# Shaping a minibinder for ribosomal protein L7Ae

The target is ribosomal protein L7Ae from Peptococcus: MLTNNDSDQKLLTLLGFAQRAKKVISGDANVRAFLKKRQVKLLILADDISNEAKERWQRKANEHQVPTIIAADKKRLGLSIGQSPRAIIGLLDDSFAKAIKECRMDTMKK

The starting design is a minibinder of 94 residues: SEEEEEEQLVIEYEIMMEFLEYAIYALETGDPDLDPEAMYQGLIGVLEEIENDPEAAKRLKRKTGVSVEDLKRQAELLKARIEAAREVKRRLEQ

In silico complex, binder last:
Amino acid sequence: MLTNNDSDQKLLTLLGFAQRAKKVISGDANVRAFLKKRQVKLLILADDISNEAKERWQRKANEHQVPTIIAADKKRLGLSIGQSPRAIIGLLDDSFAKAIKECRMDTMKK
Amino acid sequence: SEEEEEEQLVIEYEIMMEFLEYAIYALETGDPDLDPEAMYQGLIGVLEEIENDPEAAKRLKRKTGVSVEDLKRQAELLKARIEAAREVKRRLEQ
């Protein structure tokens, strides 16, 4: 059941679209490798990981000049791409990254 | 539940329509940061999943009035426009 306060639903739906376009990677090792190859356009971190993990990934993303968003939780992120719970998802395409960033900006303008 | 699945599908449909409009915008403006082909791939992938699930396809038609076939036709029109734009670009580069 979707709630009226589910601000993450559009982001999760767009992640599903990105996965079907083969523009998503997930998992610590994969994200690290794709960051080094400069292929990651946006990182999404689950909100239910530790603060230390959030800070560590934000620093690593910043080293590669990649923006980060904290959204949803591990279970919902994994489900959105048809996988088990995921702490981190990388987007490999600017179109999807921009669409996701814009849906977050719209909810934050209030 | 059945009602949750129907509500989810309607929301997904609405986001698909917004995203289709966004892909057309990307193509018309030629924004170098946007990739209409990748957007098309995402749209057609979801539509094919719905098409391969007869219950989802029936729910979509019942709840929105639009068949999965109609939506695929719209996505294919986008693809045709992408291909035409690529042909124009290719000729200008020669």
């Amino acid at each position: 059941m979707l709630t009226n306060n589910d601000s993450d639903q559009k982001l999760l739906t767009l992640l599903g679209f990105a996965q079907r376009a083969k523009k998503v990677i997930s998992g610590d090792a994969n994200v690290r490798a794709f960051l080094k190859k400069r292929q990651v356009k946006l990182l999404i971190l689950a909100d239910d990981i530790s603060n230390e993990a959030k800070e560590r990934w934000q620093r690593k993303a910043n080293e590669h000049q990649v923006p980060t968003i904290i959204a949803a939780d591990k279970k919902r992120l994994g489900l959105s791409i048809g996988q088990s719970p995921r702490a981190i998802i990388g987007l490999l395409d600017d179109s999807f990254a921009k669409a996701i960033k814009e849906c977050r900006m719209d909810t934050m303008k209030k | 539940s059945e009602e949750e699945e129907e509500e989810q599908l309607v929301i997904e449909y609405e986001i698909m329509m917004e995203f289709l409009e966004y892909a057309i915008y990307a193509l018309e403006t030629g924004d170098p940061d946007l990739d209409p082909e990748a957007m098309y791939q995402g749209l057609i992938g979801v539509l094919e999943e719905i098409e391969n699930d007869p219950e989802a396809a029936k729910r979509l038609k019942r709840k929105t009035g639009v068949s999965v076939e109609d939506l695929k036709r719209q996505a294919e029109l986008l693809k045709a426009r992408i291909e035409a734009a690529r042909e124009v670009k290719r000729r200008l580069e020669q």

The site on the target is mostly helical. Leu14, Phe17, Phe96 and Ala99 form a nonpolar patch, bordered by the positive Lys10, Arg20 and Lys98 and the negative Asp93 and Asp94. The binder meets it with its first two helices and the loop between them.

Every structure here, like every gain, loss or tie, is a computed estimate rather than a measurement. Each design makes one edit to the working design, the best so far, and is compared with it.

## The loop and the first helix

Binder Asp31, in the loop, forms a salt bridge with target Lys98. What does Asp31Ser do to binding?

Predicted binding is far weaker, and the edit is dropped. No reliable bound structure emerges, so the reason is an inference: neutral serine gives up the charge pairing and may also change the loop's shape.

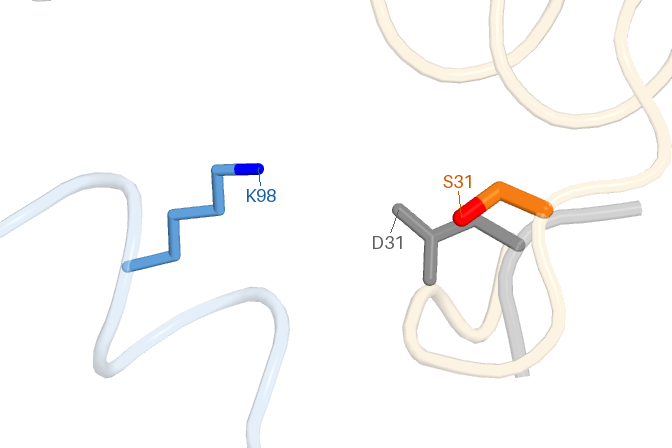
Asp31Ser beside target Lys98, with the old side chain gray, the new one orange and target residues blue. Throughout, dashed lines are the polar contacts of just the one model drawn; some don't hold up in repeat predictions, and the text doesn't count them.

Glu4, early in the binder's first helix, grazes target Met1. Were the binder to carry Glu4Leu, how would it fare?

It is predicted to match the working design, so Glu4 stays. Leucine finds no lasting partner, and its nonpolar surface probably goes unused.

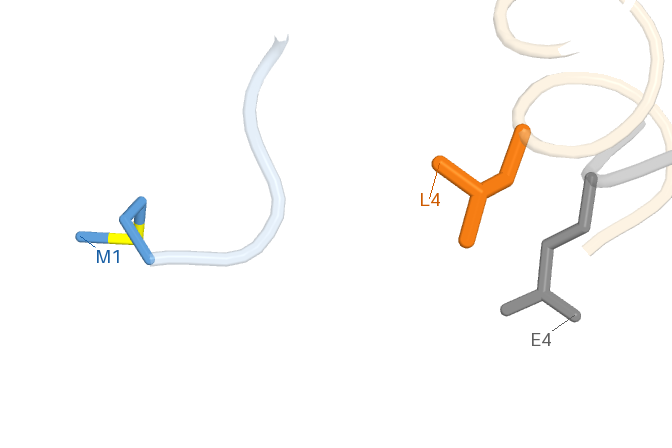
Glu4Leu near target Met1.

Glu12, on the same helix, only brushes target Thr13 and Phe17. Is it true that Glu12Leu strengthens binding?

Yes, predicted binding improves, and Leu12 joins the working design. It rests against target Phe17, while binder Ile15 loses contact with target Leu14. An uncharged, oily side chain probably suits the edge of this patch better than a carboxylate, which prefers water.

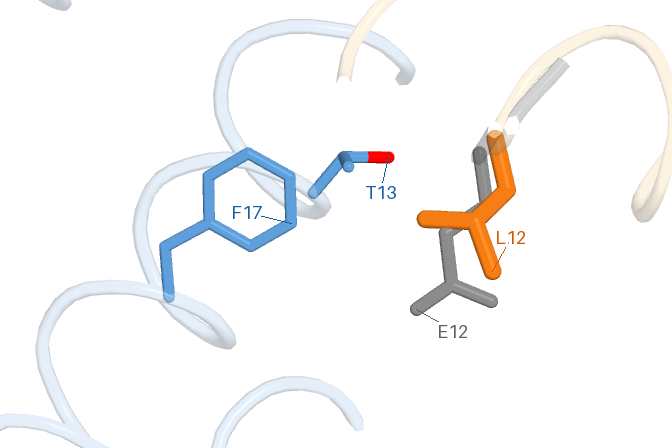
Glu12Leu with target Thr13 and Phe17.

Binder Ile15, midway along the first helix, now lies against target Lys10, Thr13 and Phe17. How does Ile15Leu affect binding?

Modelled binding is impaired, so isoleucine stays. Leucine keeps Lys10 and Thr13 but loses Phe17, and new contacts from binder Phe19 to target Ala99 and binder Ala38 to target Lys23 do not compensate. The two side chains are equal in size, which suggests that branching next to the backbone fits better here.

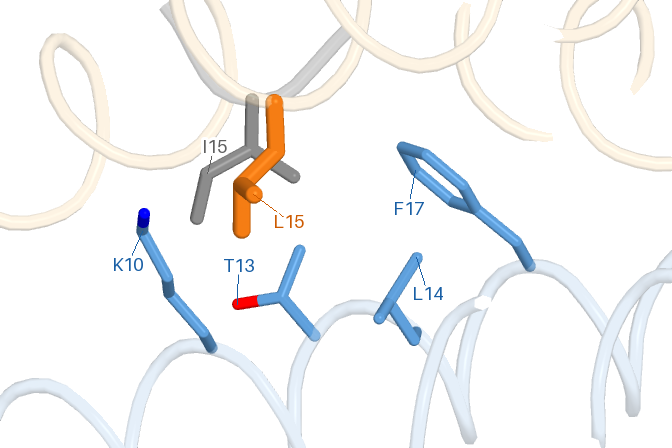
Ile15Leu among target Lys10, Thr13, Leu14 and Phe17.

## The nonpolar patch and its charged rim

Ala38, in the binder's second helix, lightly touches target Ala21, Lys23, Asp93 and Phe96. How would a design with Ala38Ser compare?

It is expected to bind about equally well and is not adopted. Serine makes a hydrogen bond to target Asp93, which may only repay the cost of taking both groups away from water.

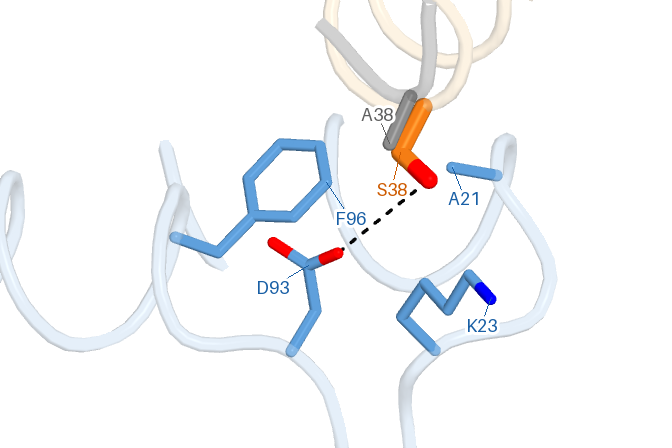
Ala38Ser with target Ala21, Lys23, Asp93 and Phe96.

Back on the first helix, binder Leu12 rests on target Phe17. Does Leu12Ile strengthen binding?

No, computed binding is essentially unchanged, and Leu12 remains. Isoleucine leaves Phe17 and merely skims target Thr13. The earlier gain may therefore owe more to replacing glutamate with something nonpolar than to one particular contact.

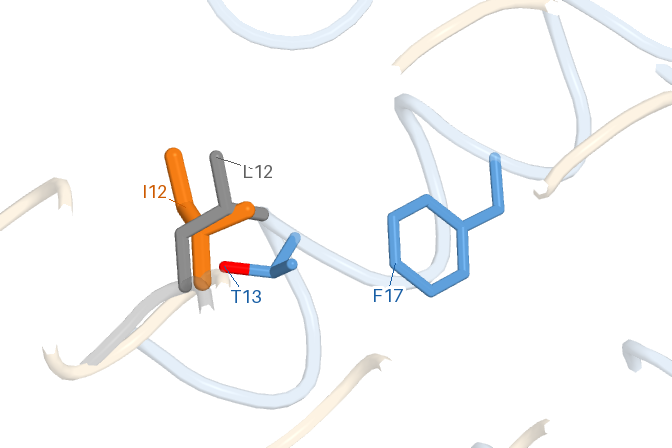
Leu12Ile beside target Thr13 and Phe17.

Glu49, on the binder's second helix, lies along target Arg20 and forms a salt bridge with it. What follows from Glu49Lys?

Predicted binding falls sharply, and Glu49 is kept. The binder can no longer be placed with confidence. The likely cause is that lysine turns an attraction into a repulsion between positive charges.

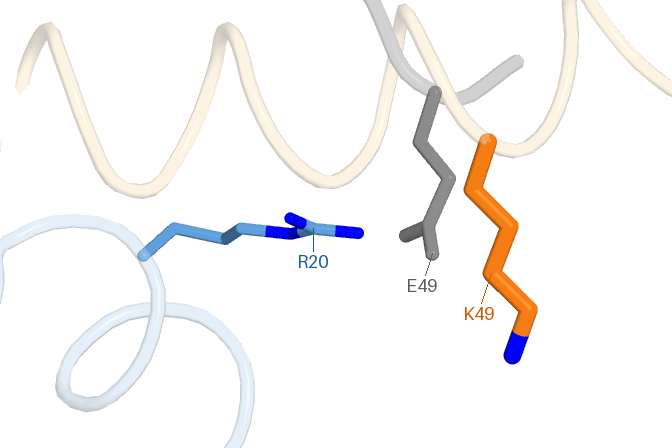
Glu49Lys laid onto the earlier design's pose, beside target Arg20.

Phe19, on the binder's first helix, nestles among target Leu14, Phe17 and Phe96. Were the binder to carry Phe19Tyr, how would it do?

The prediction is far worse than for the working design, with no dependable complex, and the edit is discarded. Tyrosine adds only a hydroxyl, but this nonpolar pocket probably lacks the room or a hydrogen-bond partner for it.

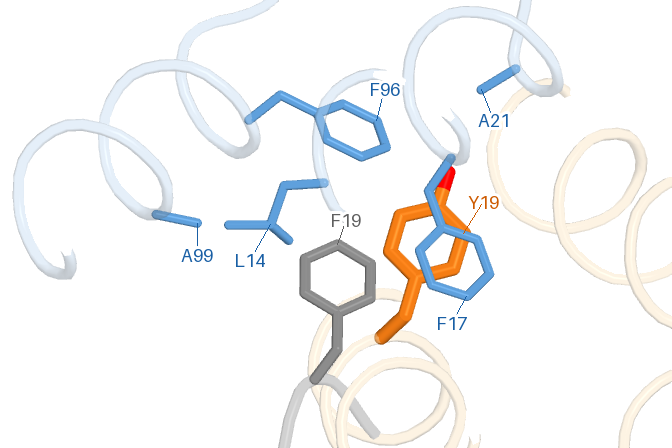
Phe19Tyr among target Leu14, Phe17, Ala21, Phe96 and Ala99.

Next door, binder Glu18 forms a salt bridge with target Lys10. Is it true that Glu18Gln improves binding?

No, modelled binding gets weaker, so Glu18 stays. Glutamine holds no stable contact with the target. Its shape is nearly that of glutamate, which points to the lost charge as the cause.

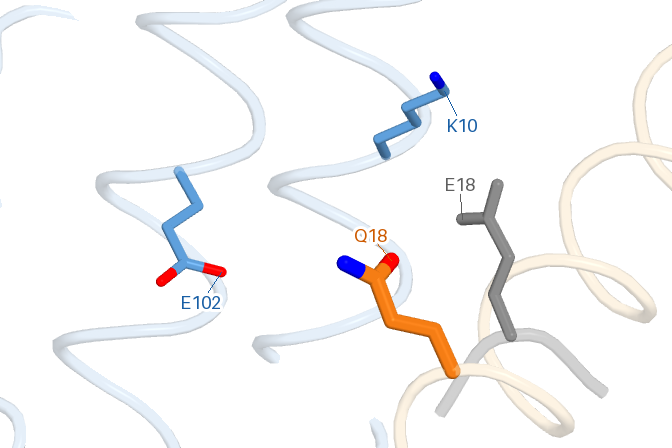
Glu18Gln with target Lys10 and Glu102.

Leu43, in the binder's second helix, makes only glancing contact with target Phe17. What is the effect of Leu43Ile?

Predicted binding improves, and Ile43 is carried forward. It has no persistent target contact itself; elsewhere, binder Phe19 gains target Ala99 and binder Ile15 loses target Phe17. These contacts do not clearly explain the gain, though the binder's helices may settle differently against each other.

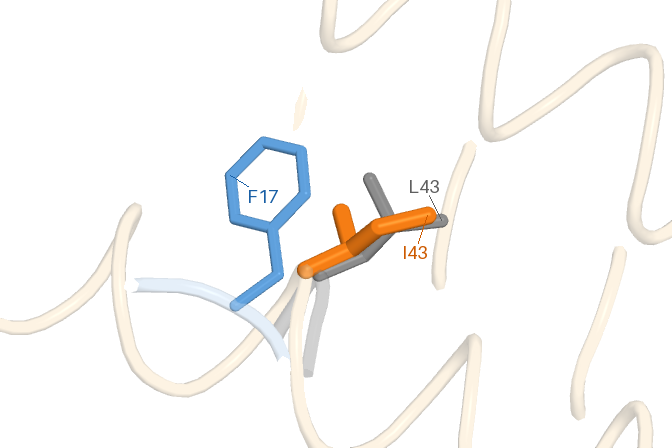
Leu43Ile near target Phe17.

Binder Ile15 now sits against target Lys10, Thr13 and Leu14. How would the design fare with Ile15Val?

It is expected to bind better and becomes the working design. Valine keeps the same partners. Nearby, binder Gln8 gains target Gln9, binder Ile11 gains target Lys10, and binder Leu12 moves from target Phe17 to Thr13.

Like isoleucine and unlike leucine, valine branches next to the backbone, and its smaller size may let the helix seat more snugly. The salt bridge from binder Glu18 to target Lys10 is lost, so that direct pairing seems dispensable in this arrangement.

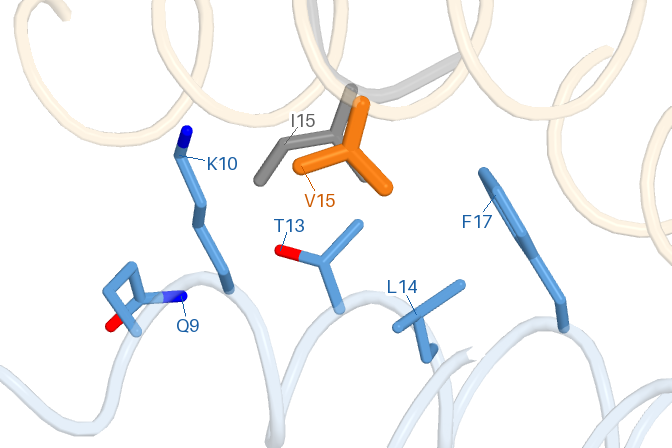
Ile15Val among target Gln9, Lys10, Thr13, Leu14 and Phe17.

## Along the binder's helices

Glu7, near the start of the binder's first helix, has no consistent target partner in the working design. Does Glu7Arg strengthen binding?

No, predicted binding is about the same, and the edit is left out. Arginine forms a salt bridge with target Asp6, but water probably screens a pair so close to the edge of the site.

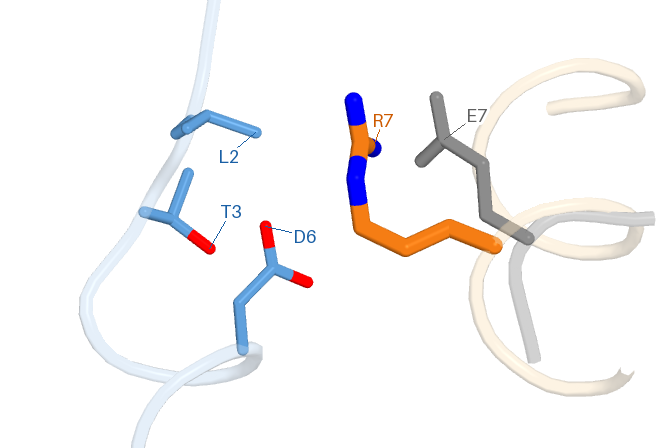
Glu7Arg with target Leu2, Thr3 and Asp6.

Gly45, in the binder's second helix, just reaches target Arg20. What does Gly45His do to binding?

Computed binding weakens, and glycine stays. Histidine leans on Arg20 and hydrogen-bonds to its backbone, but binder Asp33 loses its salt bridge with target Lys98. The added bulk may shift the binder, gaining local contacts at the expense of the overall fit.

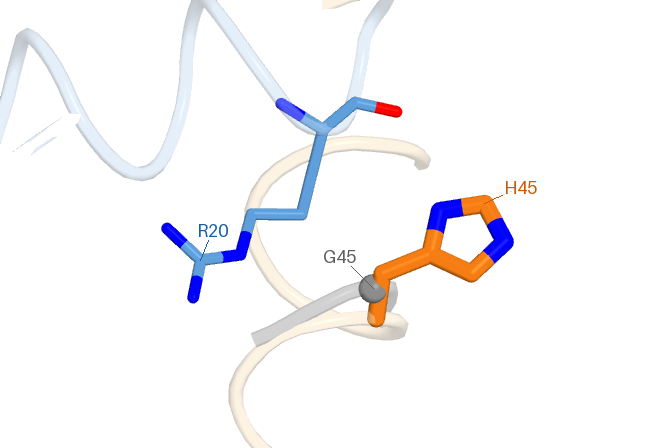
Gly45His beside target Arg20.

Binder Phe19 now contacts target Leu14, Phe17, Phe96 and Ala99. Were the binder to carry Phe19Leu, how would it compare?

It is predicted to be on par with the working design, which keeps Phe19. Leucine retains all those partners except Ala99, while binder Leu12 and Val15 gain target Phe17, and binder Tyr22 gains target Ser95. Set beside the tyrosine result, this suggests that the pocket needs a nonpolar side chain but not necessarily a ring.

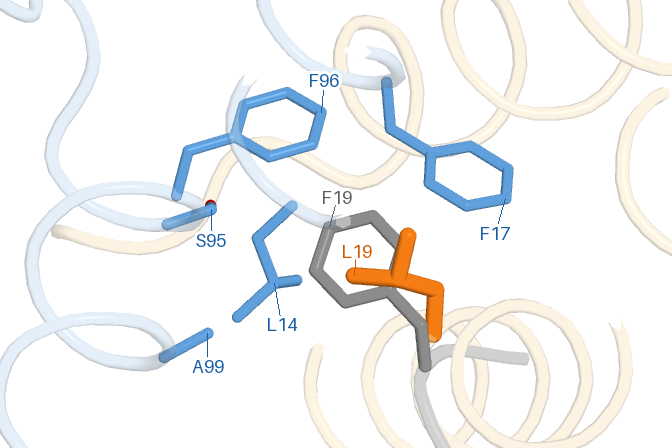
Phe19Leu among target Leu14, Phe17, Ser95, Phe96 and Ala99.

Glu69, in the binder's fourth helix, makes no sustained contact with the target. Is it true that Glu69Ala improves binding?

No, modelled binding is essentially unchanged, and Glu69 remains. Alanine finds no partner either, and the position is probably too remote to matter.

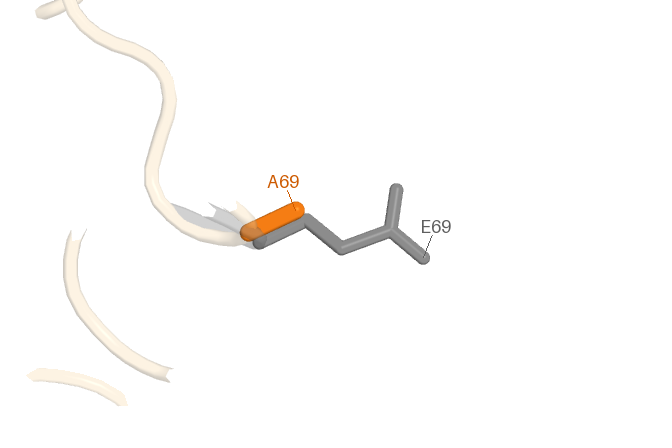
Glu69Ala, with no target residue close enough to be drawn.

## The loop, the second helix and the amino-terminal edge

Binder Asp33, in the loop, pairs with target Lys98 but also lies near the negative target Asp94. How does Asp33Lys affect binding?

Predicted binding holds level, so Asp33 stays. Lysine rests against Asp94, and the bridge to Lys98 is gone. With target charges of both signs nearby, the reversal plausibly trades one attraction and repulsion for another.

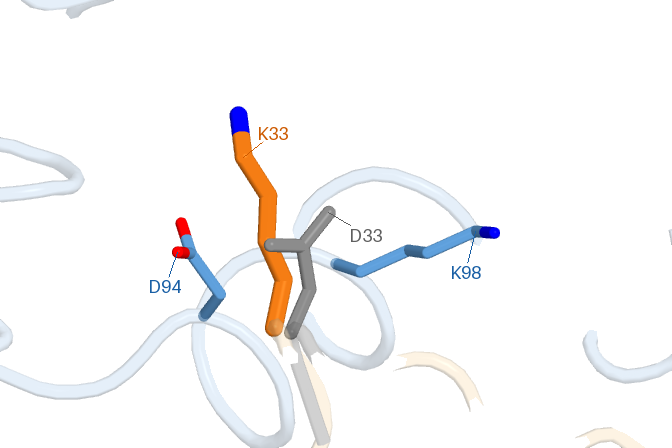
Asp33Lys with target Asp94 and Lys98.

Gly42, in the binder's second helix, skims target Phe17, Arg20 and Ala21. How would a design with Gly42Leu fare?

It is expected to bind far worse and is set aside. No trustworthy bound arrangement is found. Glycine probably lets the helix approach the target so closely that a leucine side chain has nowhere to go.

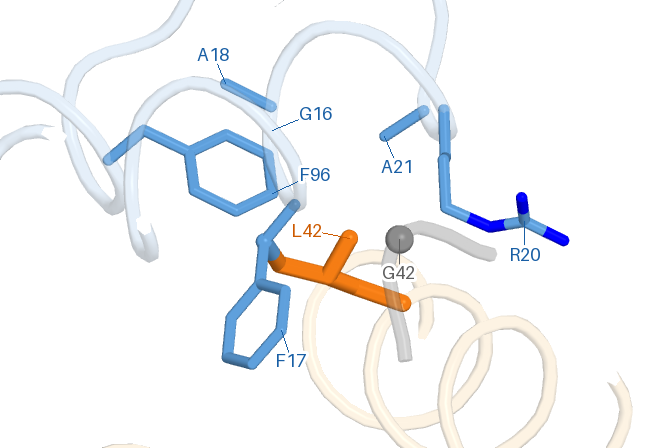
Gly42Leu among target Gly16, Phe17, Ala18, Arg20, Ala21 and Phe96.

Binder Glu7 still lacks a regular target partner. Does Glu7Leu strengthen binding?

No, computed binding stays about the same, and Glu7 is retained. Leucine only grazes target Met1 and Leu2. Since arginine makes no difference either, this position appears to contribute little.

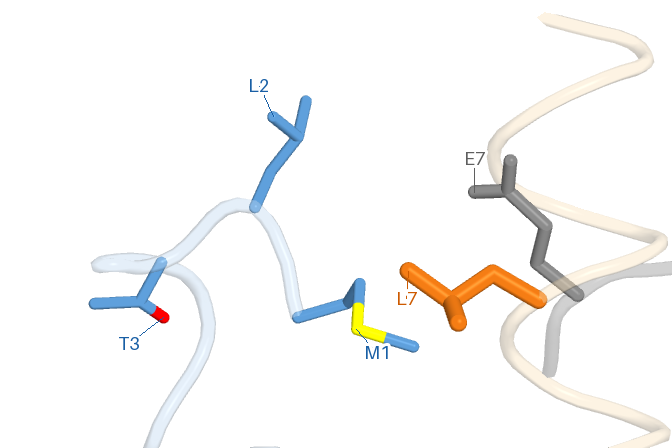
Glu7Leu near target Met1, Leu2 and Thr3.

A helical turn earlier, binder Glu4 now rests against target Leu2. What comes of Glu4Asp?

Predicted binding is much the same, and the edit is not taken up. The shorter aspartate loses the contact with Leu2, which suggests that this contact is worth little.

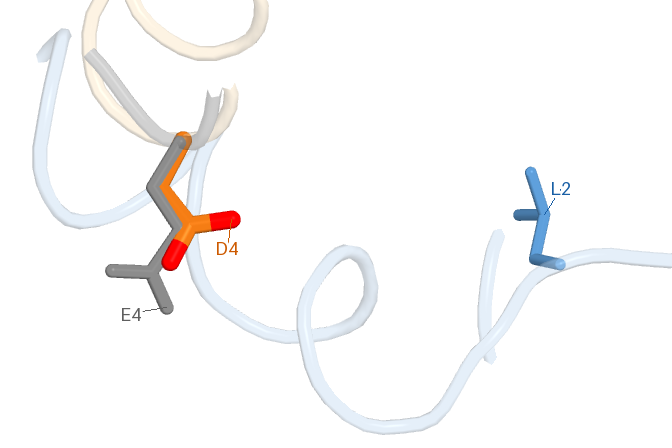
Glu4Asp beside target Leu2.

## The whole interface

The best design overall carries Glu12Leu/Ile15Val/Leu43Ile: SEEEEEEQLVILYEVMMEFLEYAIYALETGDPDLDPEAMYQGIIGVLEEIENDPEAAKRLKRKTGVSVEDLKRQAELLKARIEAAREVKRRLEQ

It is predicted to bind far better than the starting design, and its interface is modelled with confidence.

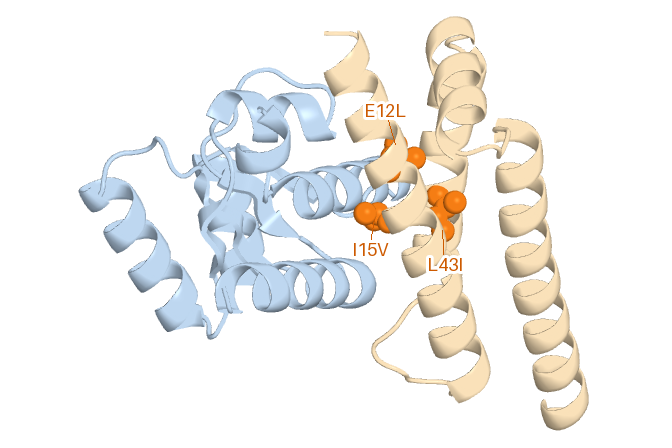
The final complex, with the target pale blue, the binder pale orange and the side chains that differ from the start as orange spheres.

The predictions favor a nonpolar face on the binder's first helix, covering target Thr13, Leu14, Phe17, Phe96 and Ala99. Binder position 19 takes phenylalanine or leucine, and position 12 does better with leucine or isoleucine than with glutamate. Position 15 prefers compact valine to isoleucine, and isoleucine to leucine. Binder Met16 and Val46 also cover target Phe17, and binder Leu34, Asp35 and Met39 meet target Ser95, though no edit tests these.

On the binder's second helix, the predictions favor glycine at 42 and 45, isoleucine at 43, and a negative Glu49 facing target Arg20. They also favor keeping binder Asp31 and Glu18, although both are tested only in earlier designs and neither retains its salt bridge in the final complex.

The changes to avoid, by these predictions, are a hydroxyl at binder position 19, bulk at the two glycines, and the loss or reversal of charge at 18, 31 or 49. The edits at binder positions 4, 7, 33, 38 and 69 make little predicted difference, even when they add a hydrogen bond or salt bridge.